# Side-chain edits in a minibinder against a SnoaL-like enzyme

A phenylalanine on a surface helix marked the binding site on the target, a predicted SnoaL-like aldol condensation-catalyzing enzyme from Pseudomonadota. The same helix carried leucines and a glutamate, with proline-rich loops nearby.

Target sequence: MVSARPSLASTSRGLTVHSSRTRFAGRLDSGVRCHTTHLGGHMLKAQLATTIAFVMCCSSVQAETTAKATCEPTAEGSRNLVVSFYTQALIDKQVRAAFDTYVSPDFVEHKPDVPNGSRSAVVDFLEGLVTELPGARWEILRTVAEKDLVFLHARFSPAPGAPPYAIADVFRVDNCAIVEHWDVVGPPRDGMPNKNSRF

Starting binder sequence: MDDDIDFDDLDADDLERRLQAAEKINSPRANLLRFLLQIFMDMLRNHDPNSPESEEAIEYYQQVAMRLLRKVRARARRRRRRRRHS

Computed backbone of the complex, before any changes:
């Protein structure tokens, strides 16, 4: 009898070492560090030309590397990307950073109570949520991925001792970025005839 | 057993009025308030009187809900003042 489950746990552990992914090359360009604005503005003819060239050279010192997530172009790659996003955003409560890393600027939210389905409205909602509920806990229970879709089953505990919510999340991934999201949020129910939990 | 909800620690009529007012406002903060108030009501309906952790969670949520309601109320007062000046 083969009981080997897919290593969802090892996938989750890989996500928890995120801080080591900050590459030095991603933060700094070639070290064109400009101090030229201090050449003394009293230089005249030839020194003015040098100052202008110096300033223009320094103006090209803009190391803008917006780190984008990378992934295998497979369902498993999409699953790993979504688990990384979910972990950083909700489990680690770093909502804005996770959106900056994993979520497309063209992202569309389908949750009915998100105004216009906008990315910024989701970010504001989730930032507020994790700020107001620092004891809230999300736990990923199951993931399934097919093509560009990732389904995620989670338990949401709004506070220690609070009855949990069952959440089904669906993400669409395109070019290693999350581009769409749907969910179903199941509130706690006590006293139900089925004693098997939703988890 | 809807009567398992203990509203003595909260003004239930005020919370319901605030929830209804928030439902008319379509903004991220109002949506957050609505979600948190719904969680609090769900917690009260599913309260386990034999669990100290359940009691602590209810008290925690009462404080969160009241804090958020104060923020929403303060915003509404500022917006009304701006409209009267325009």
């Amino acid at each position: 009898m083969v009981s080997a489950r897919p290593s969802l746990a090892s996938t989750s552990r890989g996500l928890t070492v995120h801080s080591s992914r900050t590459r030095f090359a991603g933060r700094l360009d070639s070290g064109v560090r400009c101090h030229t604005t201090h050449l003394g503005g009293h230089m005249l003819k030839a020194q003015l030309a040098t100052t202008i060239a110096f300033v223009m050279c320094c103006s090209s010192v803009q190391a803008e590397t917006t780190a984008k997530a990378t992934c295998e172009p497979t369902a498993e790659g999409s699953r790993n990307l979504v688990v990384s996003f979910y972990t950083q955003a909700l489990i680690d409560k770093q909502v804005r950073a996770a959106f900056d890393t994993y979520v497309s600027p063209d992202f569309v939210e389908h949750k009915p109570d998100v105004p216009n389905g906008s990315r910024s409205a989701v970010v504001d909602f989730l930032e507020g949520l994790v700020t107001e509920l620092p004891g809230a806990r999300w736990e990923i229970l199951r993931t399934v991925a097919e093509k560009d879709l990732v389904f995620l089953h989670a338990r949401f505990s709004p506070a220690p001792g609070a009855p949990p919510y069952a959440i089904a999340d669906v993400f669409r991934v395109d070019n290693c970025a999350i581009v769409e999201h749907w969910d179903v949020v199941g509130p706690p129910r006590d006293g139900m005839p089925n004693k098997n939990s939703r988890f | 057993m809807d009567d398992d909800i203990d509203f003595d620690d909260l003004d239930a009529d005020d919370l319901e009025r605030r929830l209804q007012a928030a439902e008319k406002i379509n903004s991220p903060r109002a949506n957050l308030l609505r979600f948190l108030l719904q969680i609090f009501m769900d917690m009260l309906r599913n309260h386990d009187p034999n669990s100290p952790e359940s009691e602590e969670a209810i008290e925690y949520y009462q404080q969160v809900a009241m804090r958020l309601l104060r923020k929403v109320r303060a915003r509404a007062r500022r917006r009304r003042r701006r409209r009267r000046h325009s």

All structures and effects on binding were computed, not measured.

The 86-residue binder initially laid its second helix across target Phe125, Leu129 and Tyr165. Its third helix covered target Leu133 and formed salt bridges with Glu132. Each trial was compared with the best design up to that point, termed the working design.

## Trial 1: serine 27 to proline, proline 28 to valine

The variant combining serine 27 to proline and proline 28 to valine gained greatly in predicted affinity. At the start of the second helix, binder Pro27 rested against target Pro115, which serine had only grazed. Binder Val28 retained contact with target Ala121 and Asp124 and added Pro115 and Phe125, in a new pose. Proline suits a helix's first turn, and broader nonpolar contact plausibly helped, although neither edit was isolated. Both were carried forward.

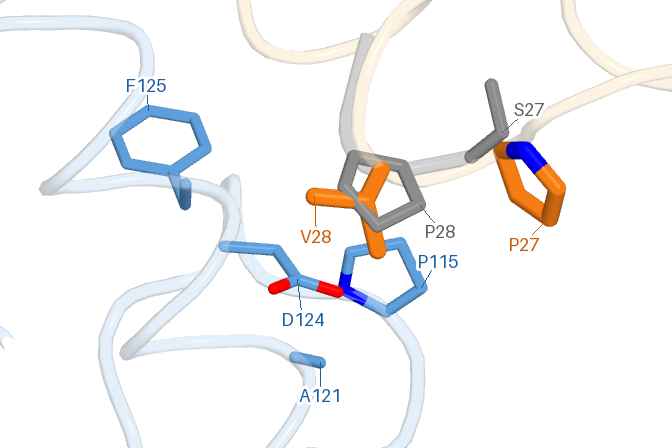
Serine 27 to proline and proline 28 to valine, old side chains gray and new ones orange, with target Pro115, Ala121, Asp124 and Phe125 in blue. Here and below, any dashes link polar atoms that lie close in one sampled model; the text follows the consensus of the predictions, so the two can differ.

## Trial 2: leucine 32 to glycine, methionine 43 to proline

With leucine 32 to glycine and methionine 43 to proline, predicted binding was far worse. Binder Leu32 had covered target Phe125, Gly128 and Leu129, whereas glycine scarcely reached Phe125. Binder Pro43 lost methionine's contacts with target Ala162 and Pro163, and the pose changed. Both edits removed nonpolar bulk and could have destabilized the second helix.

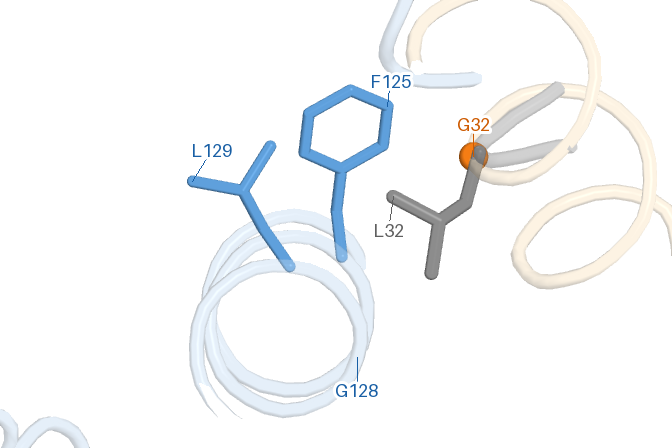
Leucine 32 to glycine, with target Phe125, Gly128 and Leu129.

## Trial 3: leucine 32 to isoleucine, arginine 67 to leucine

The binder was altered by leucine 32 to isoleucine and arginine 67 to leucine, and its modelled grip loosened sharply. No reliable pose emerged, so the new contacts were unknown. Beta-branched isoleucine may have fitted poorly against the target helix, and leucine could not replace the salt bridge from binder Arg67 to target Glu132.

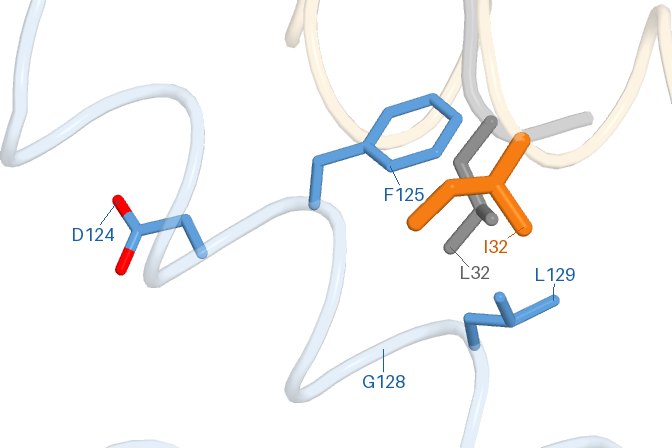
Leucine 32 to isoleucine, superimposed on the earlier pose, with target Asp124, Phe125, Gly128 and Leu129.

## Trial 4: leucine 68 to asparagine

Leucine 68 to asparagine appeared to hurt predicted binding. This third-helix residue went from marginal contact with target Glu132 to packing against it and donating a hydrogen bond, and the binder adopted a different pose. The added contacts did not explain the loss.

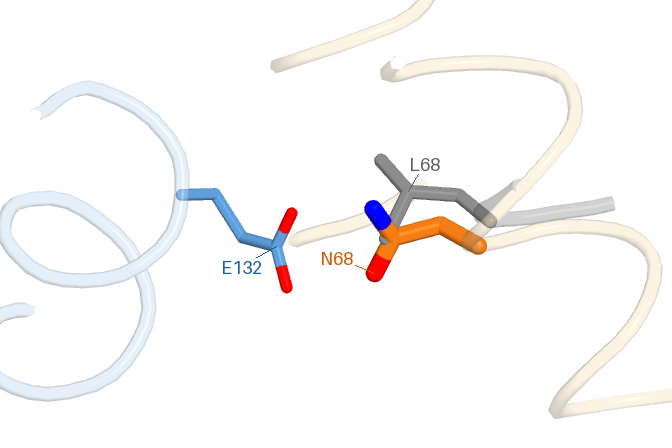
Leucine 68 to asparagine, with target Glu132.

## Trial 5: phenylalanine 35 to glutamine, glutamate 53 to aspartate

The model suggested that phenylalanine 35 to glutamine with glutamate 53 to aspartate hindered recognition. In the second helix, binder Phe35 had spanned target Phe125 and Leu129, but glutamine retained only Phe125. In the shifted pose, binder Asp53 met target Gly161, and binder Asn31 hydrogen-bonded to the backbone of target Asp113. Losing an aromatic ring from a hydrophobic patch may have outweighed these additions.

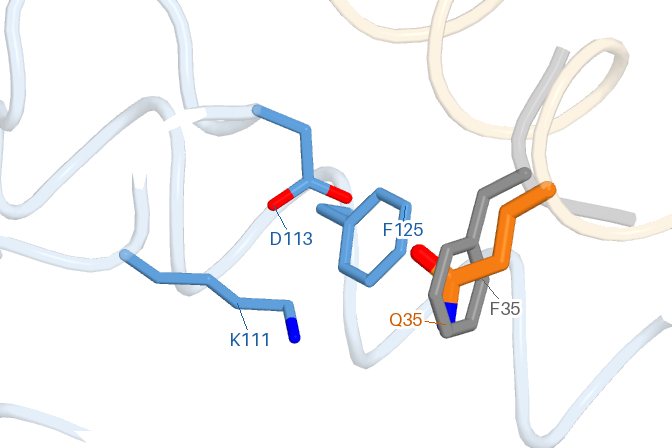
Phenylalanine 35 to glutamine, with target Lys111, Asp113 and Phe125.

## Trial 6: glutamine 38 to proline, isoleucine 39 to threonine

The variant carrying glutamine 38 to proline and isoleucine 39 to threonine suffered a large loss of predicted affinity. The pose changed, bringing binder Pro38 against target Pro187. Binder Ile39 had contacted target Phe156, Pro158 and Tyr165; threonine exchanged Phe156 for Pro163 and hydrogen-bonded to Tyr165. A mid-helix proline, a polar group among nonpolar rings, or both could have been responsible.

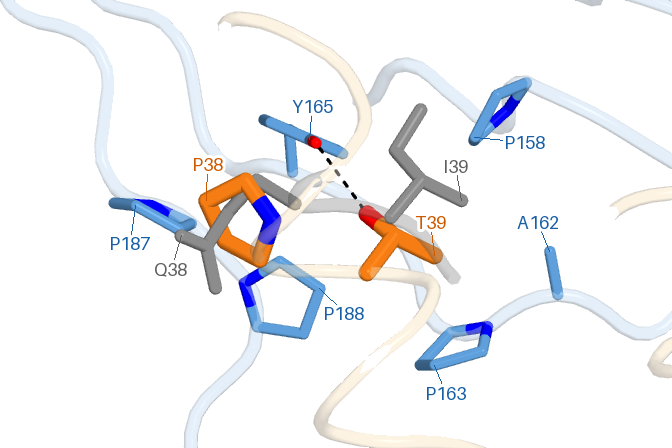
Glutamine 38 to proline and isoleucine 39 to threonine, with target Pro158, Pro163, Tyr165 and Pro187.

## Trial 7: asparagine 31 to alanine, tyrosine 61 to isoleucine

With asparagine 31 to alanine and tyrosine 61 to isoleucine, the design was predicted to bind better. Binder Asn31 had only skimmed target Asp113, Pro115 and Phe125, whereas alanine settled against the latter two. In the third helix, binder Ile61 kept target Leu133 but released Pro158 and Ala159. The pose shifted, and binder Asn46 left target Pro163. A small, helix-favoring alanine may have allowed closer seating, but the edits were not separated. Both entered the working design.

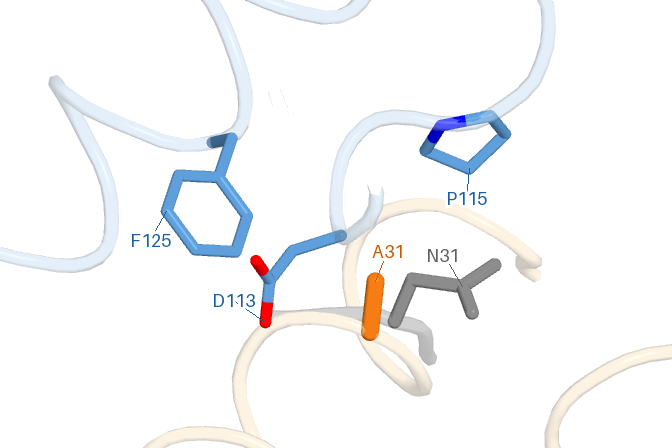
Asparagine 31 to alanine, with target Asp113, Pro115 and Phe125.

## Trial 8: asparagine 46 to valine, histidine 47 to lysine

Changing asparagine 46 to valine and histidine 47 to lysine left the modelled grip about as it was. At the end of the second helix, binder Asn46 had hydrogen-bonded to the backbone of target Pro188 and Asp190. Valine lost those bonds but touched both residues, plus Pro163 and Arg189, perhaps an even exchange. Binder loop position 47 made no lasting contact in either form. Neither edit was kept.

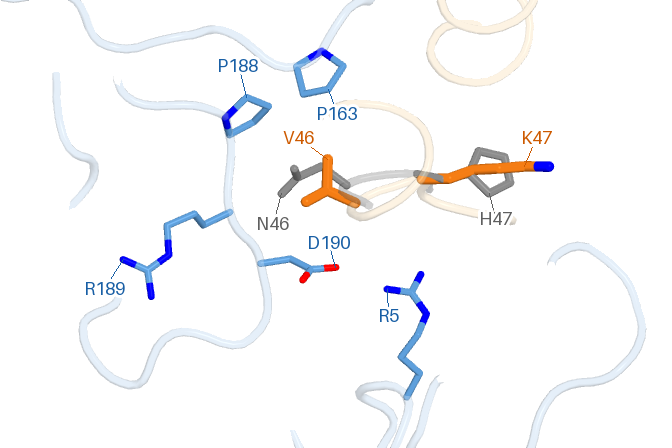
Asparagine 46 to valine and histidine 47 to lysine, with target Pro163, Pro188, Arg189 and Asp190.

## Trial 9: isoleucine 5 to tyrosine

Isoleucine 5 to tyrosine seemed not to matter for predicted binding. Neither side chain engaged the target consistently from the binder's N-terminal loop, and isoleucine was retained.

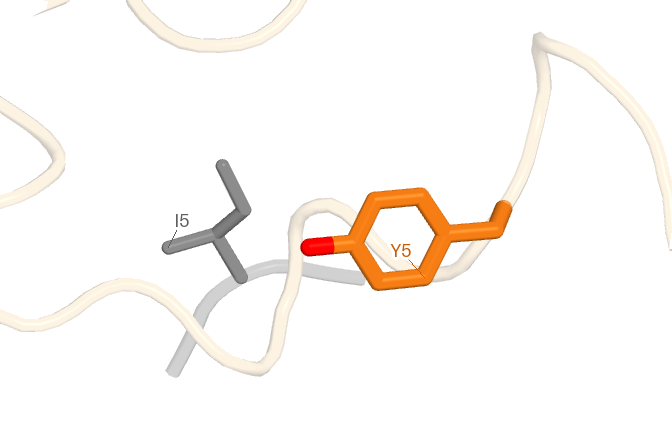
Isoleucine 5 to tyrosine, with no target residue near enough to draw.

## Trial 10: aspartate 3 to glutamate, leucine 36 to tryptophan

Modelling indicated that aspartate 3 to glutamate with leucine 36 to tryptophan impaired recognition. Binder loop position 3 had no stable contact before or after. In the second helix, binder Leu36 had rested on target Leu133, and tryptophan additionally reached Leu129 and Glu132. The pose shifted, so the bulky ring may have disturbed the fit despite touching more of the target.

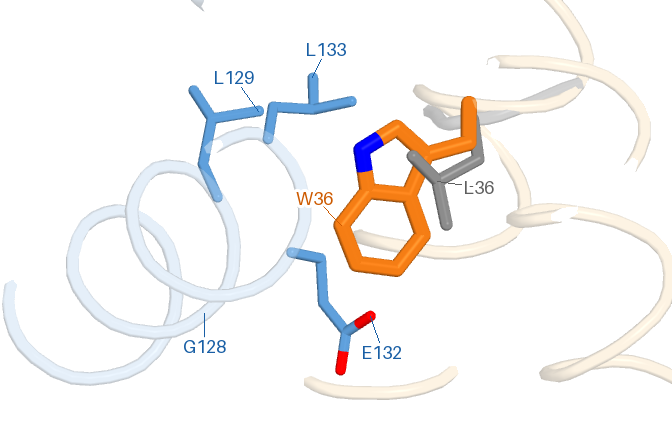
Leucine 36 to tryptophan, with target Gly128, Leu129, Glu132 and Leu133.

## Trial 11: serine 54 to histidine, arginine 77 to tyrosine

The variant with serine 54 to histidine and arginine 77 to tyrosine roughly kept its predicted affinity. Binder Ser54 had brushed target Gly161, whereas histidine lay against Pro163. Farther along the third helix, binder position 77 remained without a steady partner. The working design was unchanged.

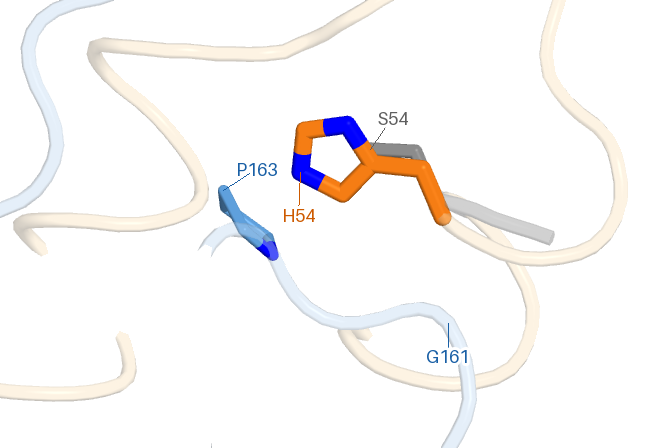
Serine 54 to histidine, with target Gly161 and Pro163.

## Trial 12: serine 54 to glutamate

For serine 54 to glutamate, predicted binding was better. Binder Glu54 packed against target Pro163, while the pose shifted and binder Asn46 lost its hydrogen bond to the backbone of target Asp190. Histidine had also reached Pro163 without an evident benefit, so that contact alone did not explain the gain. Glutamate's charge and helix preference may have suited the start of the third helix. The edit was carried forward.

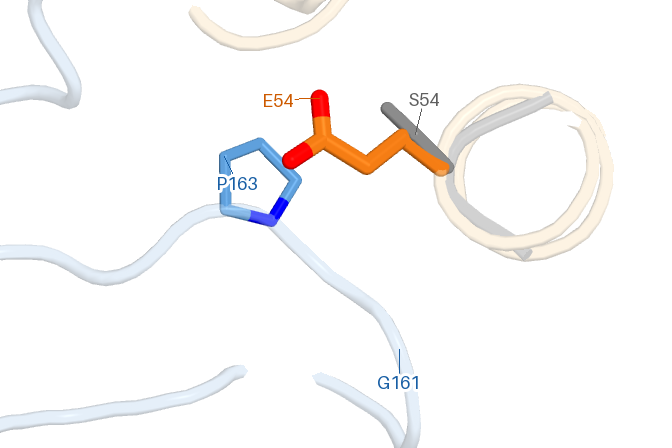
Serine 54 to glutamate, with target Gly161 and Pro163.

## Trial 13: aspartate 6 to leucine, phenylalanine 35 to tyrosine

The binder received aspartate 6 to leucine and phenylalanine 35 to tyrosine, and its computed grip was essentially unchanged. Binder Tyr35 preserved contact with target Phe125 and Leu129, reached Asp113 and hydrogen-bonded to Lys111. Binder position 6 stayed unengaged. Alongside the glutamine result, this suggested that the ring mattered more than added polar contacts. Neither edit was adopted.

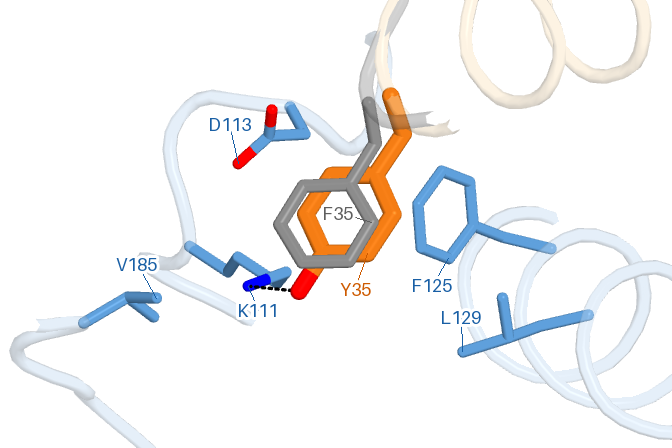
Phenylalanine 35 to tyrosine, with target Lys111, Asp113, Phe125 and Leu129.

## Trial 14: isoleucine 5 to glutamate, leucine 32 to methionine

Isoleucine 5 to glutamate with leucine 32 to methionine had little apparent effect on predicted binding. Binder Met32 kept leucine's contacts with target Phe125, Gly128 and Leu129 and added Glu132. Binder Ile39 gained target Phe156, while binder position 5 remained free. Unlike glycine or isoleucine, methionine is long and lacks a beta branch, which may have let it substitute for leucine. The edits were set aside.

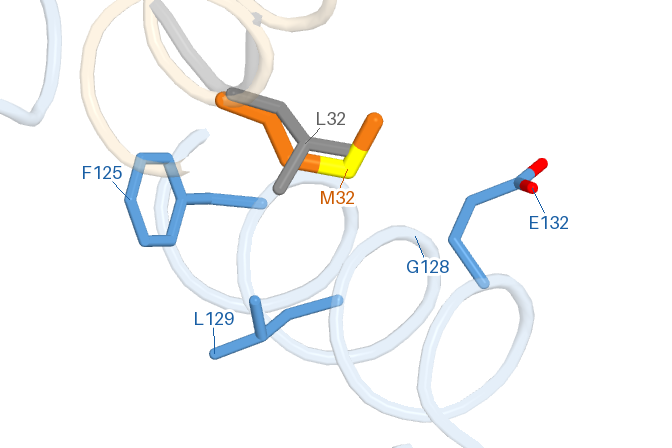
Leucine 32 to methionine, with target Phe125, Gly128, Leu129 and Glu132.

## Trial 15: arginine 77 to asparagine

According to the model, arginine 77 to asparagine did not appreciably affect recognition. The pose shifted, but neither residue made persistent target contact from this part of the third helix. Arginine was retained.

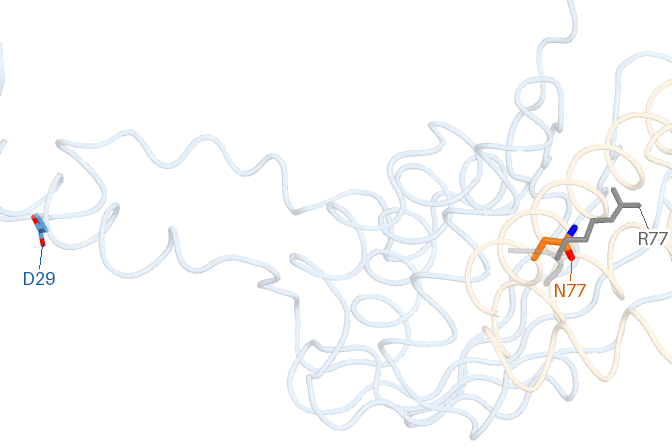
Arginine 77 to asparagine, with target Asp29.

## Trial 16: valine 28 to leucine, glutamine 38 to phenylalanine

The variant bearing valine 28 to leucine and glutamine 38 to phenylalanine fell steeply in predicted affinity. Binder Leu28 lost valine's contact with target Phe125, and binder Phe38, like glutamine, hardly reached target Tyr165. As the pose shifted, binder Pro27, Leu32 and Met43 separated from target Pro115, Phe125 and Ala162, respectively. New interactions of binder Ile39 with target Phe156 and Tyr165, and of binder Lys71 with target Glu132, did not compensate. The longer leucine may have lifted the helix away from Phe125, although it was not tested alone.

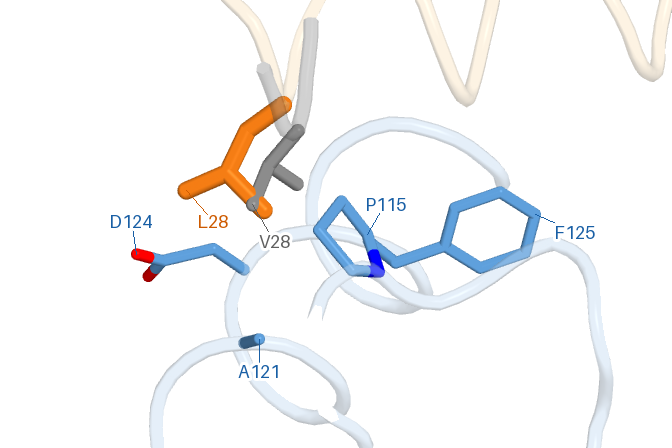
Valine 28 to leucine, with target Pro115, Ala121, Asp124 and Phe125.

## Trial 17: leucine 68 to asparagine

When leucine 68 to asparagine was applied to the updated working design, predicted binding was about the same. Binder Asn68 again hydrogen-bonded to target Glu132, which also gained a salt bridge from binder Lys71, while binder Ile61 left target Leu133. The contrast with trial 4 suggested that the effect depended on the surrounding design. The edit was not kept.

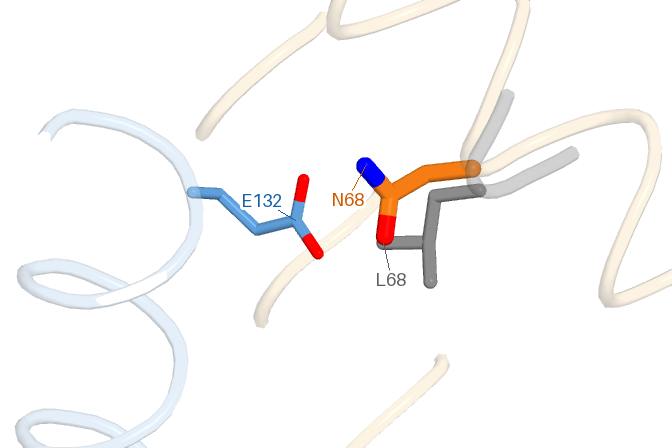
Leucine 68 to asparagine, with target Glu132.

## Trial 18: methionine 41 to glutamine, glutamine 63 to threonine

Altering methionine 41 to glutamine and glutamine 63 to threonine kept the modelled grip much as before. These positions, in the second and third helices, had no regular target partners in either form. A shift in pose paired binder Lys71 with target Glu132 without evident benefit, and neither edit was retained.

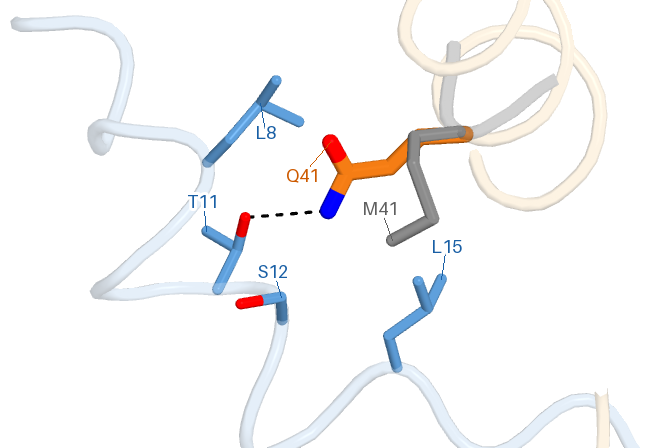
Methionine 41 to glutamine, with target Leu8, Thr11, Ser12 and Leu15.

## The resulting design and the target's preferences

The best design came from trial 12 and was predicted to bind far better than the start, with a confidently modelled interface. It combined serine 27 to proline, proline 28 to valine, asparagine 31 to alanine, serine 54 to glutamate and tyrosine 61 to isoleucine.

Final binder sequence: MDDDIDFDDLDADDLERRLQAAEKINPVRAALLRFLLQIFMDMLRNHDPNSPEEEEAIEYIQQVAMRLLRKVRARARRRRRRRRHS

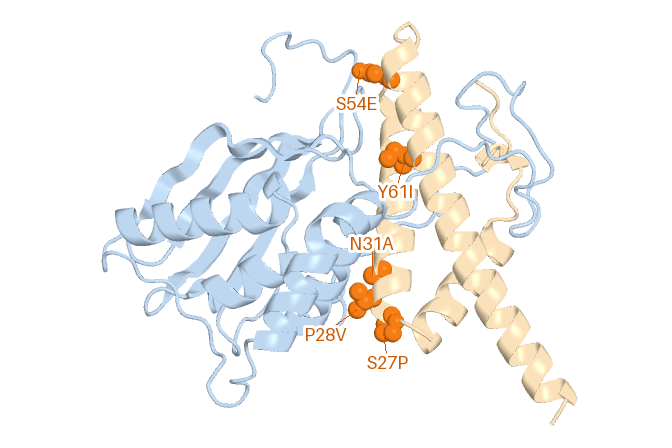
The final complex, with the target pale blue, the binder pale orange and side chains that differ from the start as orange spheres.

The predictions favored a closely fitted nonpolar face on the second helix, covering target Pro115, Phe125, Leu129 and Leu133. On the binder, this meant compact Pro27, Val28 and Ala31, followed by leucine or methionine at 32, an aromatic ring at 35 and leucine at 36. Binder Ile39 and Met43 extended that face to the target loop from Pro158 to Pro163, and binder Ile61 and Val64 covered target Leu133 from the third helix.

Polar residues completed the favored interface. Binder Asp42 hydrogen-bonded to target Tyr165, binder Arg67 paired with target Glu132, and glutamate was preferred at binder position 54. Binder position 46 tolerated either asparagine or valine.

Most edits were paired, so individual preferences remained inferences. With that caveat, the predictions argued against prolines within the second helix beyond its first turn, larger side chains at binder positions 28 and 36, glycine or beta branching at 32, and nonaromatic polar residues at 35 and 39. They favored preserving the snug hydrophobic fit around target Phe125 over adding hydrogen bonds or salt bridges at the rim.